Side-chain changes in a nanobody against a GIY-YIG domain-containing protein

The target was a GIY-YIG domain-containing protein: MFYYVYVLQSEKDKKFYVGYTSNLKERIKKYNAGGVKSTQNRRPLKLIYFEGCLNIDDALRREKYLKTTYGKRYIKKRLKNYLIDIF

The starting nanobody, numbered sequentially along its chain, was: EVQLLESGGGEVQPGGSLRLSCAASGFTLSLIAMSWYRQAPGKQREWVSTINRDGDTYYAESVKGRFTISRDNAKNTLYLQMSSLRAEDTAVYYCARHESNDEPTDDPSSVAVWGQGTLVTVKP

Co-folded model of the target and the binder:
């Protein structure tokens, strides 16, 4: 099965939020229902990027990296055209 | 392929001690929040303790000062050291891996993987 690392963007503050899950649909639903304390005041949250891999440790290490300043800089570069287009 | 296997349960006198172990396979347990839960007969499963990815530890009020959660990353094993045991600590104890690193850990709906459980009986 795949394990996912994902990036949400807050429509309120435009900043990123990185997380891990094995079930994207249920996880995103939980964020937007206010079930995740760290983001409940930043809703709505839009899923803008995800990566999948077959090993949970690879996903968890990737989540840790993407939560850093370097990782978020990578995401901005990776999604350059998308982020320009939503202006 | 992800498995959690608890051991170390048994019978103990009031005031006694036990050390529970949870061997994890299929993932590295230090990369995600891990917890102990317990379930007494006829009751709902209740949170006991959590260790997060950063190594911070948290305890339910009913066990604070008596139980210690820890892990040995080289053995990929989670521990619960229990001391000053009481009759009300009698339960099946479950090792739990959480779904994420950013959720409240005292809600059993946040658990992605449960162990089979190990029975702790504190004699009356």
């Amino acid at each position: 099965m795949f394990y996912y690392v994902y990036v949400l963007q807050s429509e309120k503050d435009k900043k990123f939020y990185v997380g891990y899950t094995s079930n994207l649909k249920e996880r995103i639903k939980k964020y937007n229902a206010g079930g995740v304390k760290s983001t409940q005041n930043r809703r709505p949250l839009k899923l803008i990027y995800f990566e999948g891999c077959l090993n949970i440790d690879d996903a968890l290490r990737r989540e840790k990296y993407l939560k850093t300043t370097y990782g978020k800089r990578y995401i901005k570069k990776r999604l350059k055209n998308y982020l320009i287009d939503i202006f | 392929e992800v498995q959690l296997l608890e051991s170390g349960g048994g019978e103990v006198q009031p005031g006694g001690s036990l050390r529970l172990s949870c061997a994890a396979s299929g993932f590295t347990l230090s990369l995600i929040a891990m917890s102990w839960y317990r379930q007494a007969p006829g009751k709902q499963r209740e949170w006991v303790s959590t260790i997060n990815r950063d190594g911070d530890t948290y305890y339910a009020e009913s066990v604070k000062g008596r139980f210690t959660i820890s892990r040995d990353n080289a053995k990929n094993t989670l521990y619960l050291q229990m001391s000053s045991l009481r009759a009300e600590d009698t339960a099946v104890y479950y090792c739990a891996r959480h779904e994420s690193n950013d959720e409240p850990t005292d809600d059993p709906s946040s658990v992605a993987v449960w162990g089979q459980g190990t029975l702790v009986t504190v004699k009356p």

All structures and outcomes described here were predicted by computation, and none was measured in an experiment.

The first candidate had threonine in place of Arg97 and glutamate in place of Ser110, both in CDR3. It came out far ahead of the start in the prediction and became the running best. Arg97 had only grazed the target, and Thr97 made no lasting contact. Ser110 had been idle, whereas Glu110 formed salt bridges with target Arg27 and Lys30. An acid plausibly suited this basic stretch of helix, although neither change was tested alone.

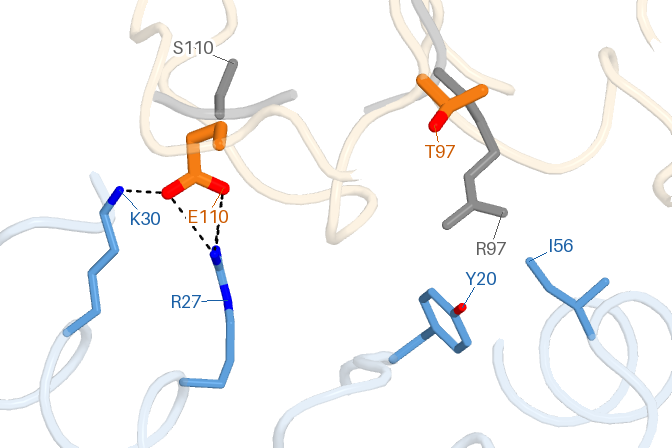
Glutamate in place of Ser110 and threonine in place of Arg97, with old side chains gray, new ones orange, and target Tyr20, Arg27, Lys30 and Ile56 blue. The close-ups each come from a single predicted structure, whose polar contacts are dashed; a bond that most other predictions lack is treated as absent in the text.

Phenylalanine in place of Ile32, valine in place of Arg53 and tyrosine in place of Asp102, one change in each CDR, were together predicted to weaken binding greatly. Ile32 had rested against target Tyr20 and Leu60, while Arg53 and Asp102 had formed salt bridges with target Glu63 and Arg27, respectively. The candidate could not be placed reliably on the target, so its contacts were unknown and no single change could be blamed.

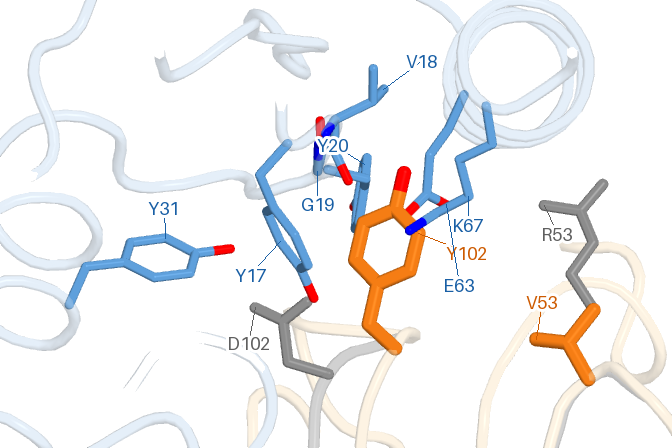
Tyrosine in place of Asp102 and valine in place of Arg53, overlaid on the earlier pose near target Tyr17, Tyr31 and Glu63.

With glycine in place of Ser100 and serine in place of Asn101, the nanobody was a much poorer predicted binder. These CDR3 residues had hydrogen-bonded to target Arg27 and Glu63, respectively. In a shifted pose, Gly100 made a main-chain bond with target Tyr20, Ser101 scarcely reached the target, and binder Glu99 lost its bonds to target Ser22 and Asn23. Shorter side chains or a more flexible backbone may have unsettled the loop.

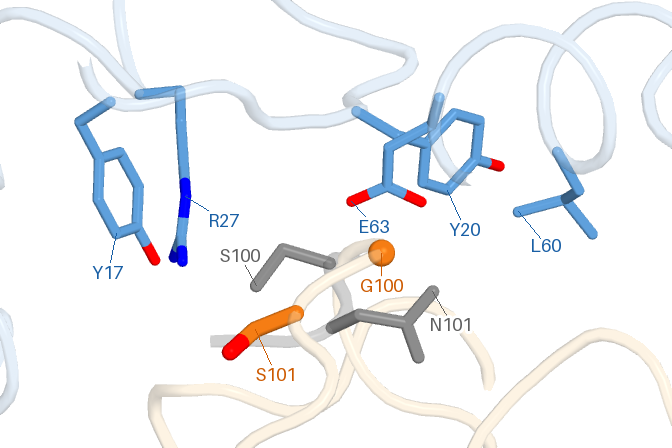
Glycine in place of Ser100 and serine in place of Asn101, with target Tyr20, Arg27 and Glu63.

The next candidate put glutamate in place of Asp102 and aspartate in place of Glu110, and the predicted effect was strongly negative. Asp102 had hydrogen-bonded to target Tyr17 and Tyr31 besides pairing with Arg27, but Glu102 merely lay against Tyr17 and Lys67. Binder Asp110 kept the salt bridge to target Arg27 and lost Lys30, and the pose moved. Both changes preserved charge, which suggested that side-chain length mattered.

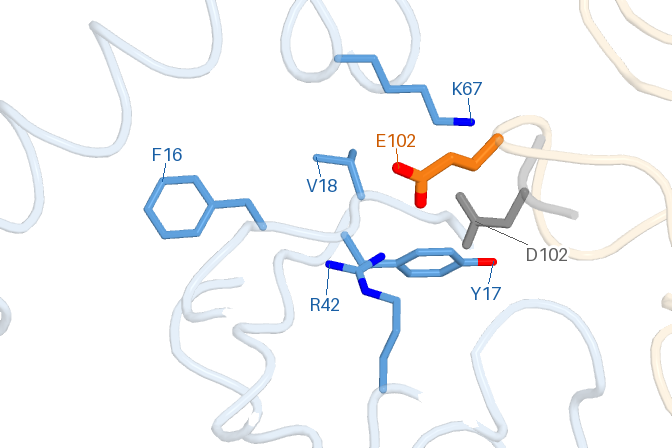
Glutamate in place of Asp102, with the old binder overlaid on the new pose near target Tyr17 and Lys67.

Tryptophan in place of Arg53, in CDR2, was predicted to impair binding severely. Arginine had paired with target Glu63, hydrogen-bonded to the backbone of Leu60 and leaned on Lys64 despite their like charges. Tryptophan retained only the packing against Lys64. Its bulky, rigid ring may have fitted poorly on this charged helical surface.

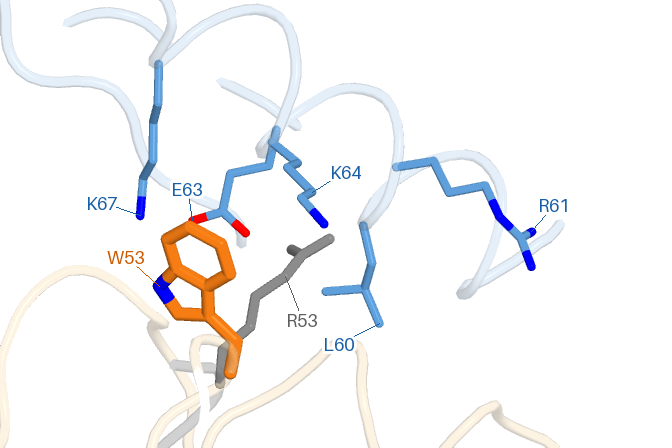
Tryptophan in place of Arg53, beside target Leu60, Glu63 and Lys64.

Valine in place of Leu31, in CDR1, came out far behind in the prediction. Leucine had spanned target Asp57, Leu60 and Arg61, whereas valine reached only Leu60, and binder Arg53 also lost its packing against target Lys64. Valine is hydrophobic too, but it is shorter and branches nearer the backbone, so it probably could not cover the same face of the helix.

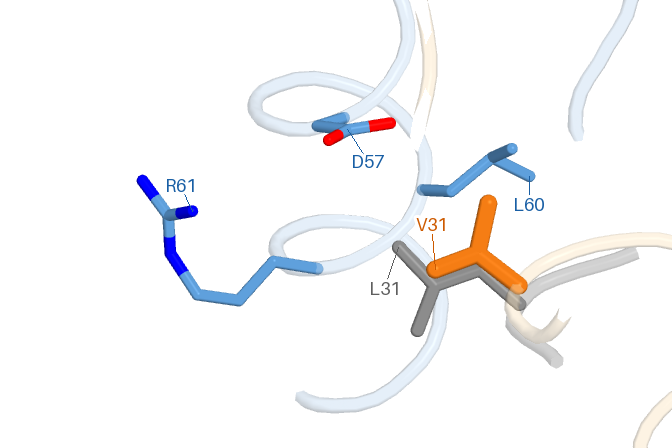
Valine in place of Leu31, facing target Asp57, Leu60 and Arg61.

Tyrosine in place of Arg53 gave a poorer predicted binder than the running best. The contacts with target Leu60, Glu63 and Lys64 gave way to a glancing touch on Lys67. Tyrosine kept less contact than tryptophan had, yet cost less, so lost contacts alone did not explain the size of the penalty.

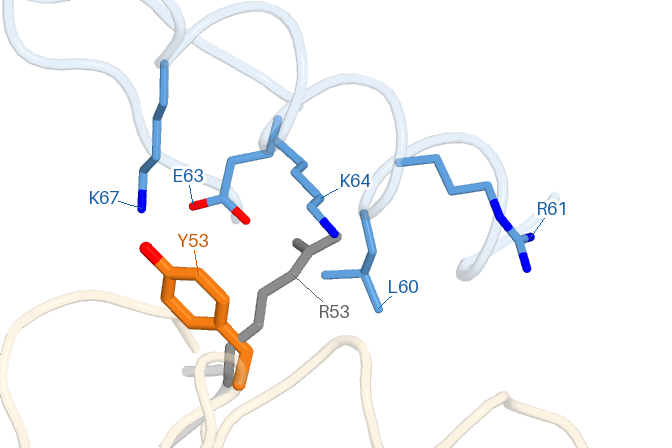
Tyrosine in place of Arg53, with target Glu63, Lys64 and Lys67.

Methionine in place of Asn52, in CDR2, was predicted to improve binding, and this candidate became the running best. Neither residue held a stable contact with the target. Elsewhere, binder Val2 settled against target Ile56, and binder Glu103 gained packing on target Val36 and a hydrogen bond to the backbone of Lys37, while binder Ser109 lost its bond to target Lys30. The benefit may have been indirect, but the contacts did not show how it arose.

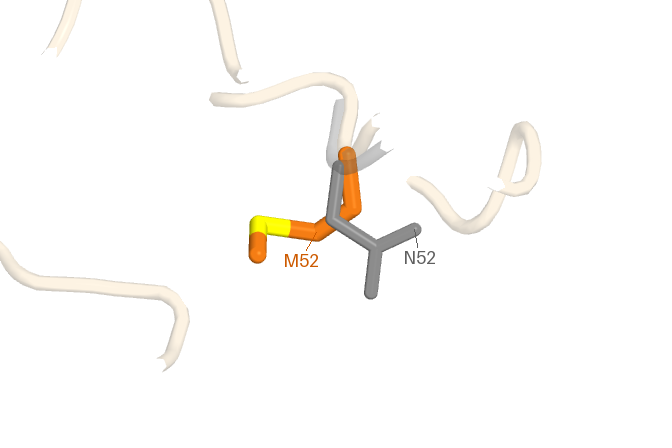
Methionine in place of Asn52, with no target residue near enough to be drawn.

For tyrosine in place of Asp102, made alone, the predicted effect was large and negative. Aspartate had nestled among target Tyr17, Tyr31 and Val36, bonding to both tyrosines and countering the charge of Arg27. No trustworthy pose emerged for the candidate. A large neutral ring presumably matched neither the space nor the charge of this site.

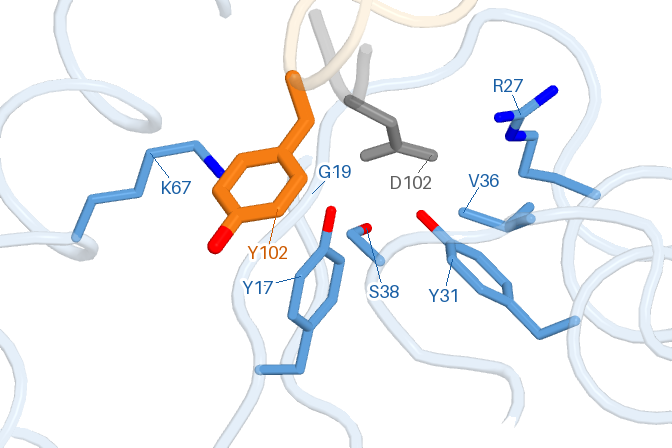
Tyrosine in place of Asp102, overlaid on the earlier pose among target Tyr17, Arg27, Tyr31 and Val36.

Lysine in place of Thr28, combined with tyrosine in place of Asp102, fell far behind in the prediction. Thr28, in CDR1, had hydrogen-bonded to target Asp57 through both backbone and side chain. The new complex was too uncertain to interpret, and because Tyr102 alone had been very damaging, the result said little about lysine.

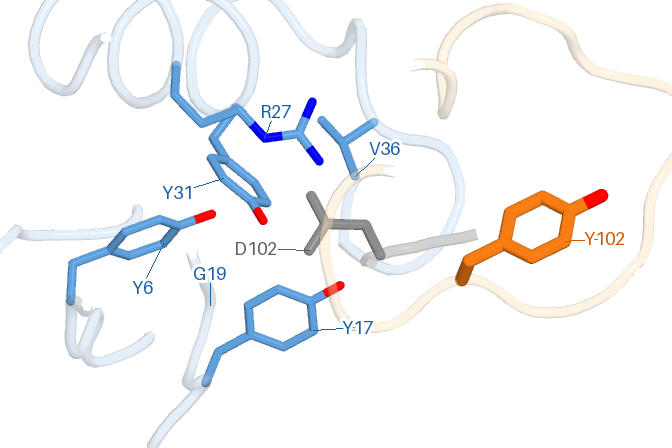
Tyrosine in place of Asp102, with target Tyr6, Tyr17, Arg27 and Tyr31.

Serine in place of Arg53 was predicted to weaken binding. Where arginine had reached target Leu60, Glu63 and Lys64, the short serine made no persistent contact. Even so, leaving this surface unoccupied appeared less costly than putting tryptophan against it.

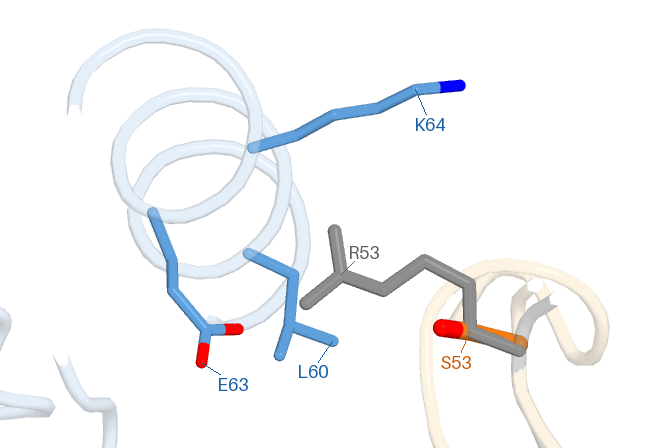
Serine in place of Arg53, opposite target Leu60, Glu63 and Lys64.

A candidate with arginine in place of Thr28 was a poorer predicted binder. The backbone hydrogen bond to target Asp57 survived, but the bond from the threonine hydroxyl was replaced by simple packing. Arginine also brought its positive charge close to target Arg61. The lost bond and the repulsion could both have contributed, and the nearby acid did not provide a salt bridge in return.

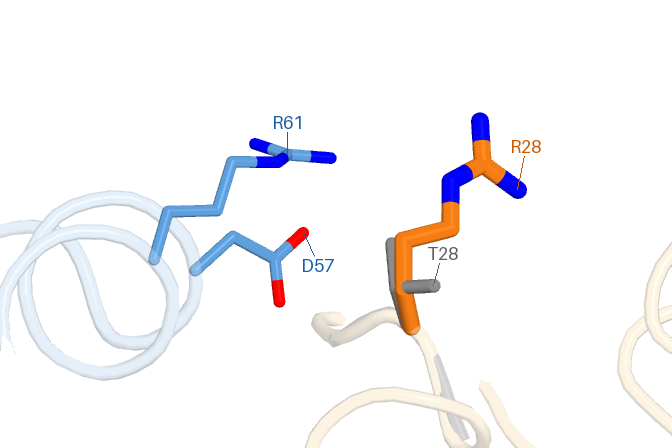
Arginine in place of Thr28, near target Asp57 and Arg61.

Glutamate in place of Asp102, on its own, was predicted to impair binding greatly. It still touched target Tyr17 and paired with Arg27, but it lost the hydrogen bonds to Tyr17 and Tyr31 and the packing against Tyr31 and Val36. It also approached the like charge of target Glu63. One extra methylene group apparently carried the carboxylate out of position, since hydrogen bonds demand more exact geometry than charge attraction does.

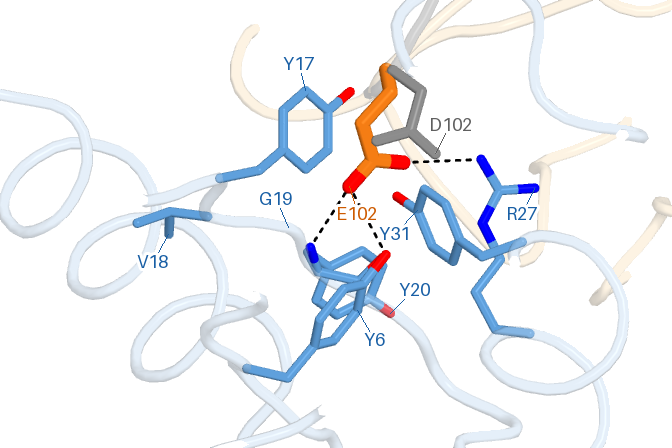
Glutamate in place of Asp102, among target Tyr17, Arg27 and Tyr31.

Aspartate in place of Thr28 and tyrosine in place of Glu110 together had a strongly negative predicted effect. Asp28 kept the backbone bond to target Asp57 and traded the side-chain bond for a salt bridge with Arg61. Tyr110 lay against target Lys30 and bonded to the backbone of Gly35 and Val36, but gave up the salt bridges with Arg27 and Lys30. Binder Glu99 left target Ser22 and Asn23 and paired with Lys30. The new contacts evidently did not repay the losses, though the cost could not be divided between the changes.

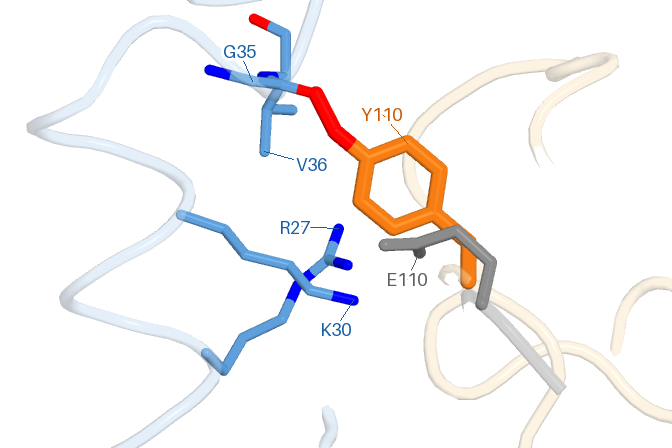
Tyrosine in place of Glu110, with target Arg27, Lys30, Gly35 and Val36.

Another candidate had tyrosine in place of Gly26, arginine in place of Thr97 and lysine in place of Glu99. It was predicted to strengthen binding and became the running best. Tyr26 in CDR1 only brushed target Ile56, as glycine had, and the restored Arg97 did likewise. In CDR3, Glu99 had hydrogen-bonded to target Thr21, Ser22 and the backbone of Asn23, whereas Lys99 formed a salt bridge with target Glu26. That pairing may have offset the lost bonds, but its contribution was not isolated.

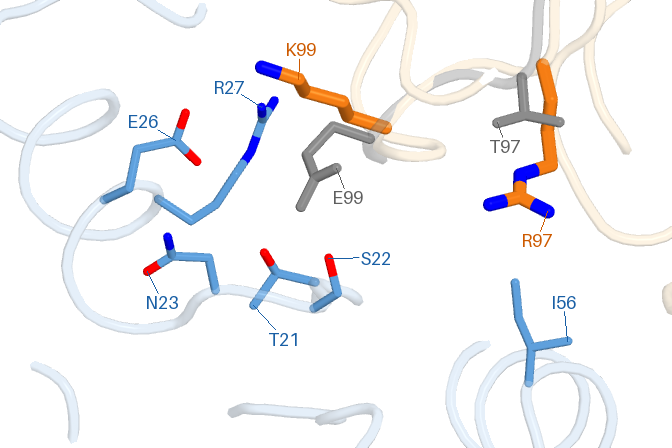
Lysine in place of Glu99 and arginine in place of Thr97, with target Thr21, Ser22, Asn23, Glu26 and Ile56.

Asparagine in place of Ser100, phenylalanine in place of Glu103 and tyrosine in place of Glu110 made a far poorer predicted binder. Ser100 had bonded to target Arg27, Glu103 had held the target loop from Val36 to Ser38, and Glu110 had paired with target Arg27 and Lys30. The candidate had no dependable pose. Removing two CDR3 acids beside a basic surface was a plausible cause, although the added bulk could also have mattered.

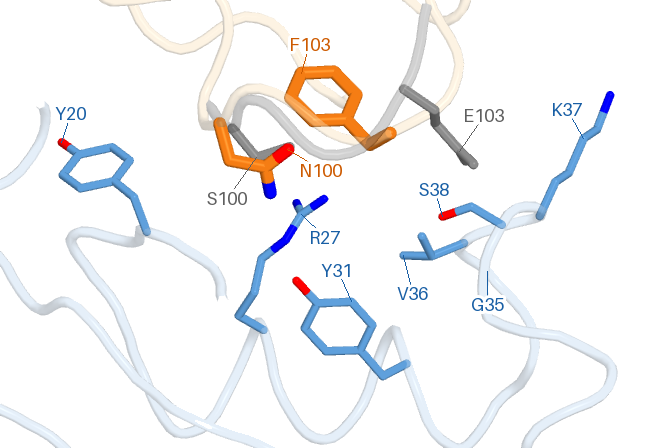
Asparagine in place of Ser100 and phenylalanine in place of Glu103, overlaid on the earlier pose near target Arg27, Val36, Lys37 and Ser38.

Aspartate in place of Arg53 left predicted binding about the same, and the running best kept its arginine. Aspartate gave up the contacts with target Leu60, Glu63 and Lys64 and sat near the like charge of Glu63. The contacts did not explain this tolerance, which argued that the arginine salt bridge was not essential, at least in this background.

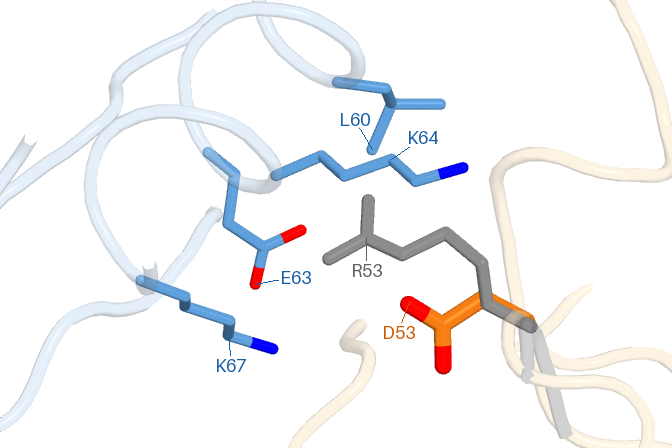
Aspartate in place of Arg53, beside target Leu60, Glu63, Lys64 and Lys67.

The best design overall differed from the start by Tyr26, Met52, Lys99 and Glu110. It came out far ahead of the start in the prediction, and its interface was modelled with confidence.

Its sequence was: EVQLLESGGGEVQPGGSLRLSCAASYFTLSLIAMSWYRQAPGKQREWVSTIMRDGDTYYAESVKGRFTISRDNAKNTLYLQMSSLRAEDTAVYYCARHKSNDEPTDDPSEVAVWGQGTLVTVKP

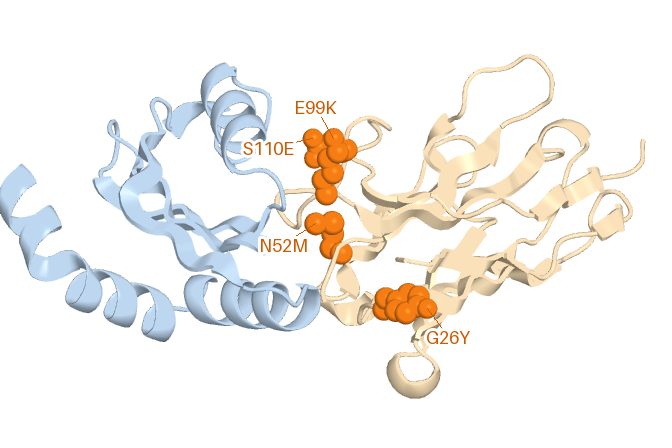
The whole final complex, with the target pale blue, the binder pale orange and the side chains that differ from the start as orange spheres.

Taken together, the predictions favored a binder whose CDR3 met target Arg27, Lys30 and their surroundings with acidic and small polar side chains. The clearest preference was for aspartate at binder position 102, where it engaged target Tyr17, Tyr31 and Arg27 at once. The favored designs also had Glu110 reaching target Arg27 and Lys30, Glu103 against the target loop at Val36 to Ser38, and Ser100 and Asn101 bonding to target Arg27 and Glu63. The best added Lys99 opposite target Glu26. Those five binder positions were changed only in combinations, so their individual needs were less certain.

Along the target helix from Asp57 to Lys64, the predictions favored a hydroxyl at binder Thr28 and the full hydrophobic reach of Leu31, with Ile32 packed alongside. Arginine suited binder position 53, although aspartate did about as well, and methionine helped at position 52 without a steady contact of its own. They disfavored a longer or aromatic side chain at 102, the shorter valine at 31, arginine at 28, and serine, tyrosine or especially tryptophan at 53.